User: The target is a bacterial phosphotyrosine protein phosphatase I domain-containing protein: MTKVLFLCSKNKLRSPTAESIFSNVEGWEVYSAGISNDAEVHVSLEDIEWADYIFVMEKAHKKKLSSKFASAINSQPVISLDIPDSYEYMNKELIKMLKDKVPSLVR

The starting binder is this nanobody: QLQLVESGGGLVQAGGSLRLSCTASGSTYDMGWFRQGPGKEREFVAVIFGSDGATYYVDSVKGRFTISRDNAKNTLYLQMNSLKSEDTAVYYCAARTTPTERIFAYWGKGTRVTVSS

A model of the two together, with the target as the first chain:
């Protein structure tokens, strides 16, 4: 099982959308969480250590993750998808961006 | 282990209405509806989030379908109005029990909706 973690700021819209659309991919185990202090589901050290691939939505998220969780990030890639915080849950454009960007990055 | 049981499906003429129900065996956090039409992949229909009660819909049902829940009864509803033939599908209730569980960890067996022209 390839373990894929999706992070956005608050885990309300972007990362739950990603989790929903990729949860049925054969051979993948998918979770989502938020990086900010006020996130509904805040990312833990355990989540970071669990992941084989970590996707963040913005470059600022990557920097924040590295500063907070350096000890949990060993060799797993942390990749910014560069998706702005302007989409509702399961928005068609958001789904298209995720489907275009994510599968080719998971090897 | 949470169980989800859908009801309310049936045969209805185009333009008609149906109300689906989904009873959960225990407390839930996020709940939603998905559907699978003939020869199609399962698609998202609607969600109600446990954190703030916010609702979201697939564009094709906006203005026609309304998701709601009754926490006292552990029951999720989908009010479907102005039904079209493309709404014909098996409708699945989905849920998770905590915000740290994977999204939609639990699924019902589905209830069939057939919209005749």

How does it sit on the target?

Model: Every structure and outcome here is a computed prediction, untested by experiment. Numbering is sequential along each chain, with no antibody scheme.

Binder F44, V47, F49, Y56 and I103 gather around target Y89. I103, in the CDR3 loop, also rests against target E19 and S20 and hydrogen-bonds to E19 through its backbone. Binder S51 hydrogen-bonds to target E40, and binder K62 forms a salt bridge with target E88. Each step modifies the incumbent, the best design so far.

User: What do E101D and I103Y together do to predicted binding?

Model: Little, so the starting design stays the incumbent. The tyrosine keeps the backbone bond to target E19 and trades contact with target Y89 for P16, perhaps an even exchange. The shortened acid grazes target E19 instead of Y31.

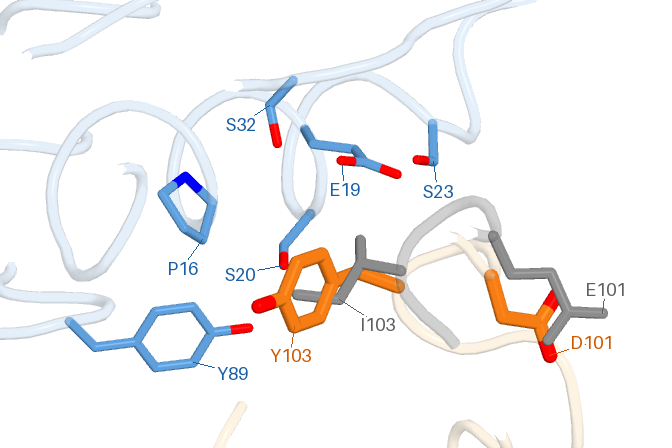
I103Y and E101D, with old side chains gray, new ones orange, and target residues including P16, E19 and Y89 blue. Only one of the repeated predictions is pictured each time, with dashes for its possible hydrogen bonds; the discussion ignores those that don't recur across predictions.

User: Would P99V with I103N make a stronger or weaker binder?

Model: Weaker, by prediction. P99 only brushes target V41, whereas I103 offers a hydrophobic surface that asparagine would lack. That may matter, but the variant has no reliable placement, and the two effects cannot be separated.

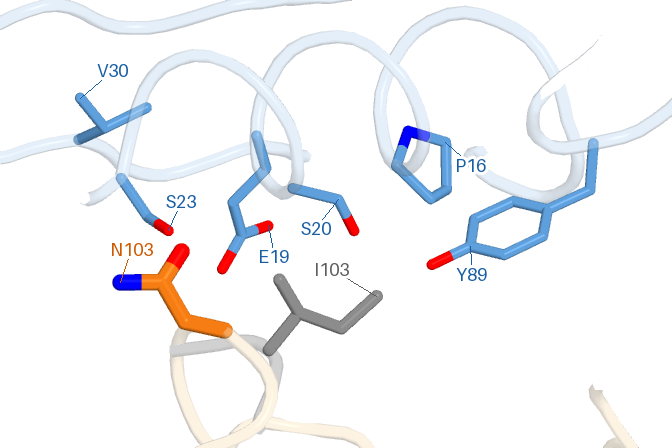
I103N beside target P16, E19, S20 and Y89.

User: Before I order Y56D with R102K, does the pair hurt binding?

Model: Yes, predicted binding suffers badly. Y56, just past CDR2, lies against target L13, E88 and Y89, while R102 skims target E19 and V30. The new contacts are uncertain, but exchanging a ring for an acid near target E88 could both remove packing and add repulsion.

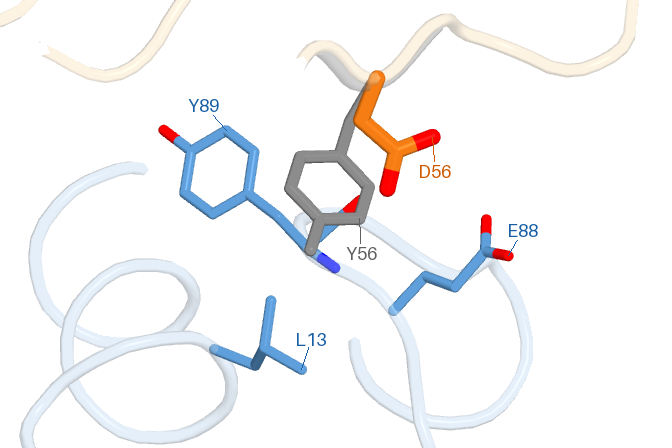
Y56D overlaid on the incumbent's pose, with target L13, E88 and Y89.

User: Does E101D with I103L impair binding?

Model: Yes, modelled binding is impaired, and no dependable pose shows whether the contacts with target E19, S20 and Y89 survive. The first step also contains E101D, so in that background leucine serves less well than tyrosine. Hydrophobicity alone seems insufficient at binder position 103.

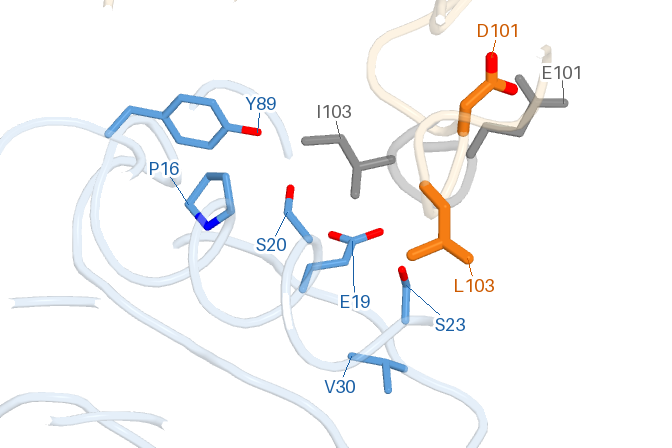
I103L and E101D near target E19, S20, V30 and Y89.

User: Does D52N raise, lower or preserve binding?

Model: It lowers predicted binding sharply. D52, in CDR2, only just reaches target K12, and the variant cannot be placed with confidence. Asparagine is similar in size but neutral, so a lost attraction to that lysine is a plausible cause.

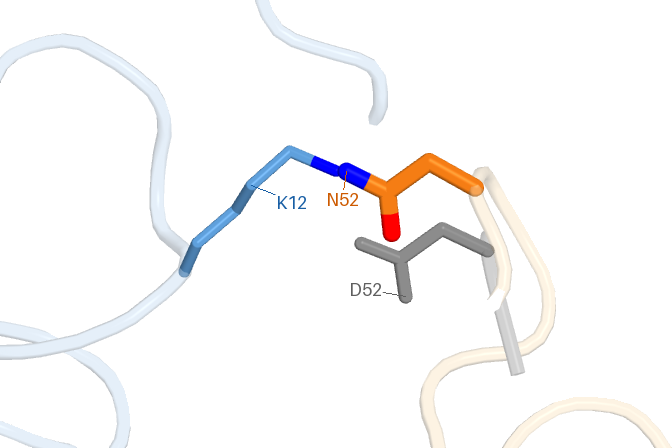
D52N next to target K12.

User: How would you sum up S51K with T100M?

Model: A steep predicted decline, leaving the binding geometry unresolved. Lysine might seem suited to target E40, but it removes the small hydroxyl already bonded there and may not fit. T100 merely skirts target Y31 and V41, though its replacement could contribute.

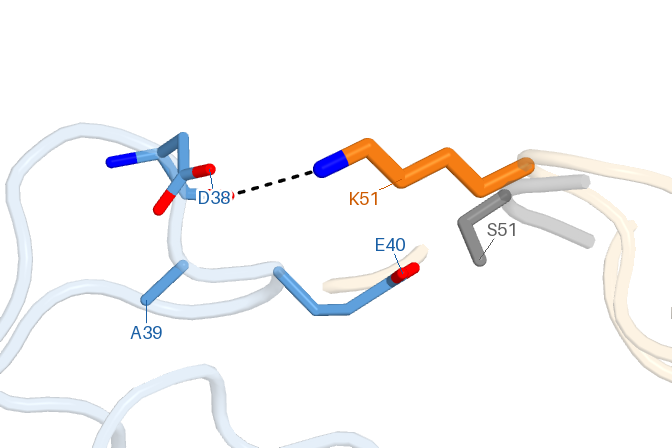
S51K alongside target D38, A39 and E40.

User: Would you call F49N stronger or weaker?

Model: Much weaker, as computed. F49, at the start of CDR2, leans on target Y89. No trustworthy pose emerges with asparagine, but a small polar amide probably cannot supply the packing of an aromatic ring.

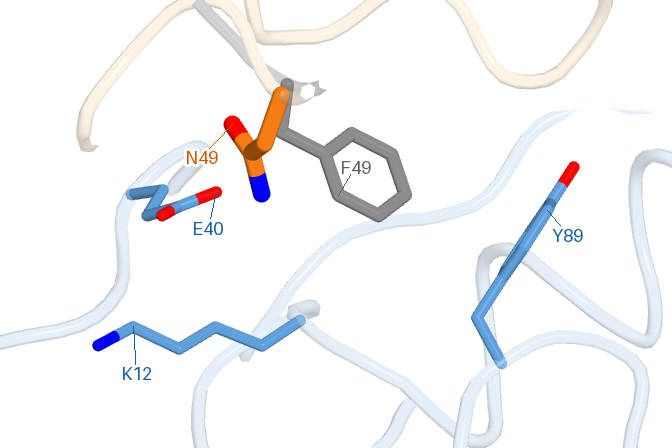
F49N superimposed on the incumbent's pose, with target K12, E40 and Y89.

User: If I order I103F alone, does binding suffer?

Model: Yes, severely, in the prediction. Isoleucine's contacts with target E19, S20 and Y89 give way to an uncertain arrangement. Bulk alone is a poor explanation, since tyrosine is tolerated alongside E101D, and the contacts do not account for the difference.

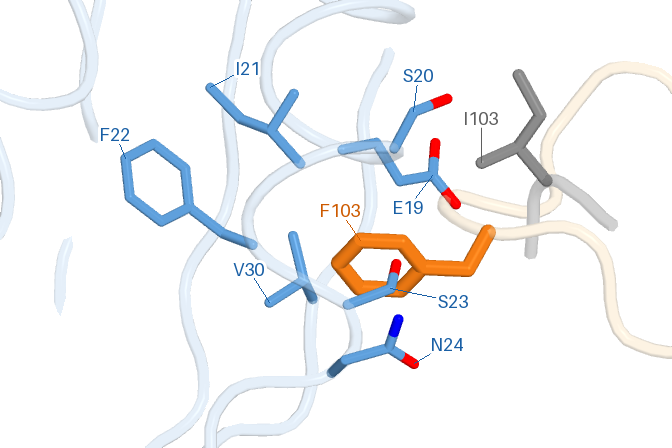
I103F laid onto the incumbent's pose, near target E19, S20 and S23.

User: Does F49L with Y56I impair binding?

Model: Yes, it is expected to impair binding greatly. Both original rings touch target Y89, and Y56 also meets target L13 and E88. Smaller aliphatic side chains may cover this patch poorly, although the pose is unsettled and neither replacement can be singled out.

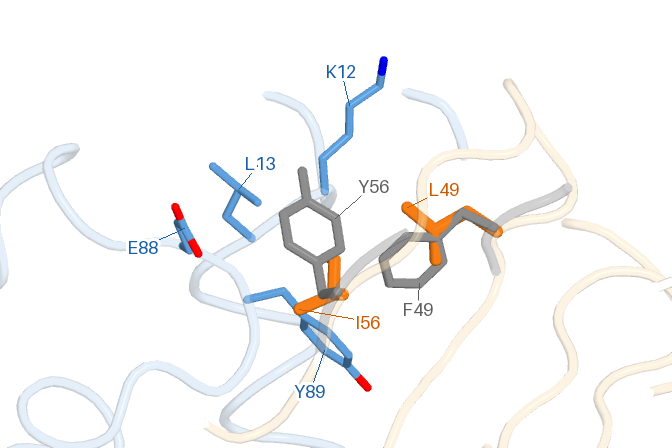
Y56I and F49L with target K12, L13, E88 and Y89.

User: Is binding raised, lowered or preserved by D52P?

Model: Lowered a great deal, by prediction, with no clear placement on the target. Proline could distort CDR2, but like asparagine it also removes the charge near target K12. Both results suggest the acid matters more than its faint contact implies.

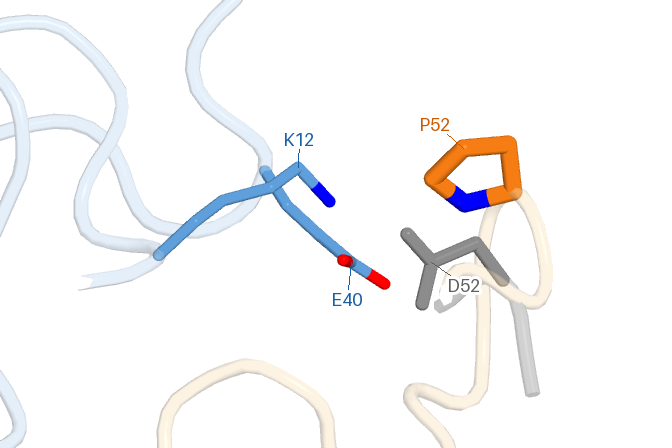
D52P near target K12 and E40.

User: What is the predicted consequence of T98S with T100R?

Model: Improvement, and this variant becomes the incumbent. Binder position 98 makes no lasting target contact before or after, while R100 grazes target Y31 where threonine grazes both Y31 and V41. These CDR3 contacts do not explain the gain.

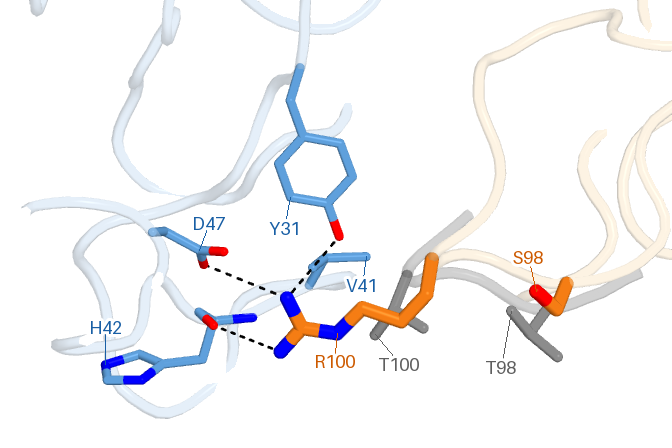
T100R and T98S with target Y31, V41, H42 and D47.

User: On that incumbent, is R100S with I103P stronger or weaker?

Model: Far weaker, as modelled. Serine loses the light touch on target Y31. Proline still sits against target E19 and S20, but loses target Y89 and the backbone bond to E19. Proline has no backbone NH to donate, which may explain the drop, though R100S could share responsibility.

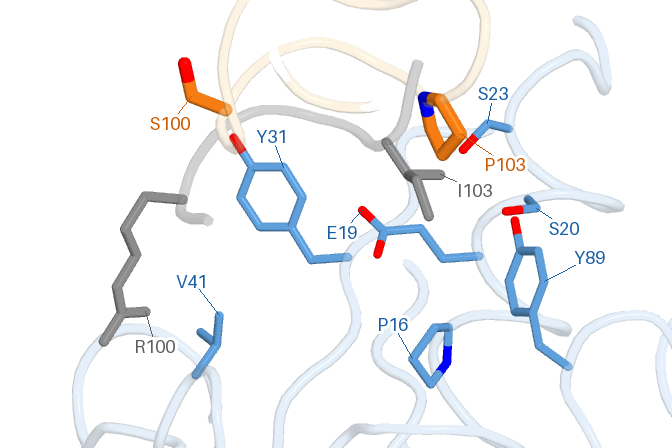
I103P and R100S among target E19, S20, Y31 and Y89.

User: Before Y29F with R102K goes on my order sheet, does it hurt?

Model: Yes, computed binding falls steeply, and the new contacts are unknown. Y29, in CDR1, brushes target E40, and R102 brushes target E19, S23 and V30. Such marginal contacts explain little. R102K appears in an earlier large loss too, but again with a partner.

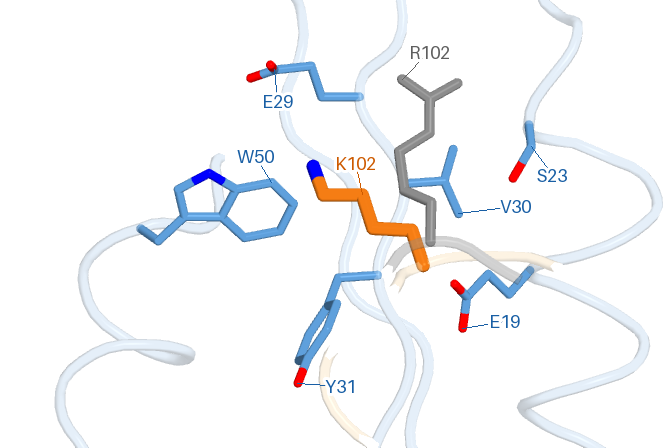
R102K near target E19, S23 and V30.

User: Does F49W with A54S impair binding?

Model: No, it improves predicted binding, and both replacements join the incumbent. Tryptophan keeps phenylalanine's contact with target Y89, extends to target K12, P16 and E40, and hydrogen-bonds to the K12 backbone. S54 just reaches that lysine, where alanine has no stable contact.

Binder Y29 and G50 gain hydrogen bonds with target E40, and binder D30 settles against it. Meanwhile Y56 lets go of target Y89, and I103 of target S20. The larger ring plausibly bridges these patches, though its effect is not isolated from A54S.

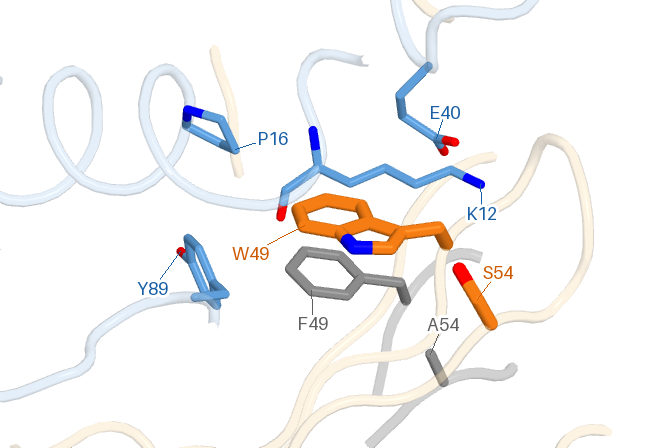
F49W and A54S with target K12, P16, E40 and Y89.

User: Does D30T raise, lower or preserve binding?

Model: It raises modelled binding and is carried forward. D30, in CDR1, holds a negative charge close to target E40, whereas neutral threonine hydrogen-bonds to it, probably turning repulsion into attraction. A similar close approach between binder D52 and that glutamate disappears. The gain comes despite W49 losing its bond to target K12 and binder D59 nearing the like-charged target E88.

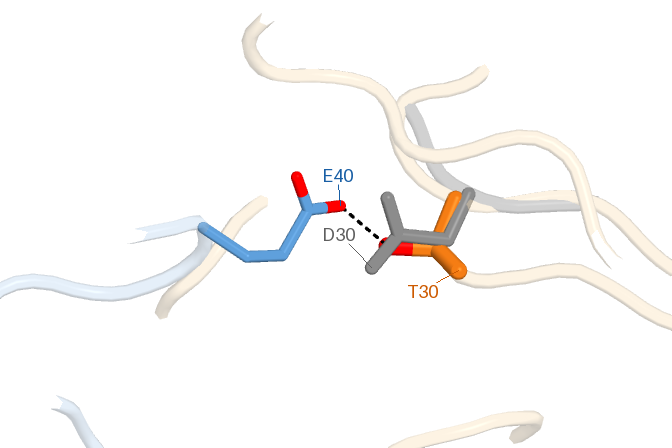
D30T beside target E40.

User: Briefly, what comes of Y29H with V47I?

Model: A predicted decline, so the incumbent stands. Histidine loses tyrosine's packing and hydrogen bond to the backbone of target E40, while framework position 47 touches target Y89 either way. W49 loses target Y89, and P99 loses target V41.

W49 regains its bond to target K12 and binder R96 forms a salt bridge with target E40, but binder D52 nears that acid again. The lost contacts apparently outweigh the new ones.

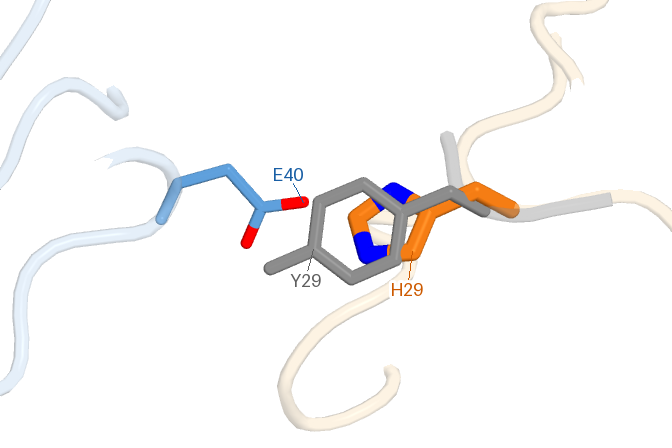
Y29H next to target E40.

User: Would G50N with R100V be stronger or weaker?

Model: Much weaker, by prediction, with no convincing pose. G50 bonds to target E40 through its backbone, and adding a side chain might crowd or reshape that stretch of CDR2. R100 only skims target Y31, but its replacement may also count.

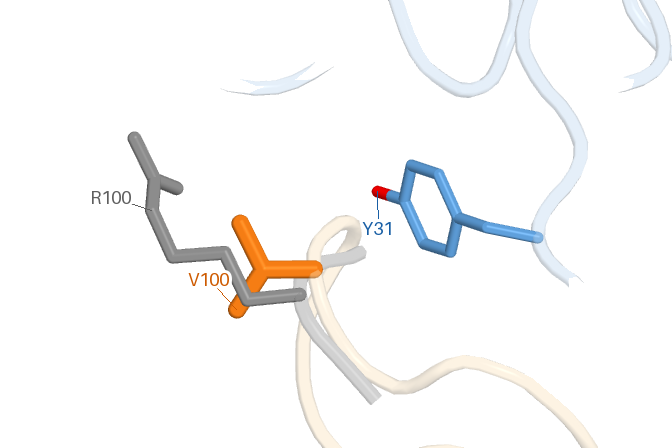
R100V beside target Y31.

User: Which design is best overall?

Model: The one carrying D30T, F49W, A54S, T98S and T100R. It is predicted to bind far better than the start, with a confidently modelled interface: QLQLVESGGGLVQAGGSLRLSCTASGSTYTMGWFRQGPGKEREFVAVIWGSDGSTYYVDSVKGRFTISRDNAKNTLYLQMNSLKSEDTAVYYCAARTSPRERIFAYWGKGTRVTVSS

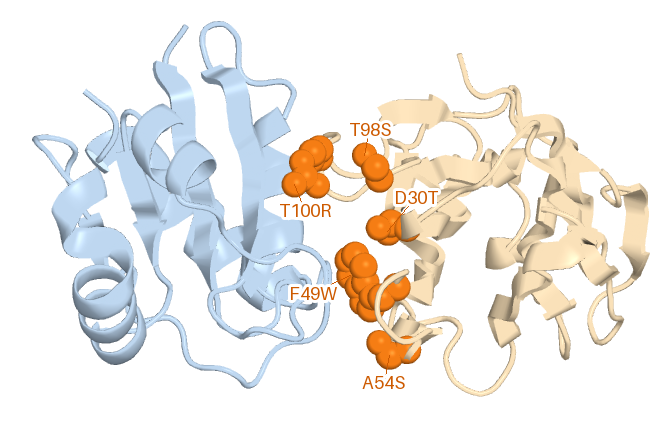
The whole final complex, with the target pale blue, the binder pale orange, and side chains that differ from the start as orange spheres.

User: What does this target want from a binder?

Model: The predictions favor a hydrophobic, largely aromatic cluster around target Y89, built from binder F44, V47, W49, I103 and F104, with W49 also spanning target K12, P16 and E40. Nearby, binder Y56 covers target L13 and E88, and binder K62 pairs with that glutamate.

Around target E40, they favor neutral hydrogen-bond partners: binder Y29, T30, S51 and the G50 backbone. An acid suits binder position 52, which forms a salt bridge with target K12 in the final design. CDR3 adds backbone bonds from P99 to target Y31 and from I103 to target E19, and S98 with R100 is favored for unclear reasons.

The predictions argue against an acid at binder position 30, losing the acid at 52, or shrinking the ring at 49. Position 103 is safest as isoleucine, with tyrosine the only tolerated alternative tried, and that alongside E101D. Replacements at binder 29, 47, 50, 51, 56, 99 and 102 fare poorly too, but all come in pairs, so those warnings are less certain.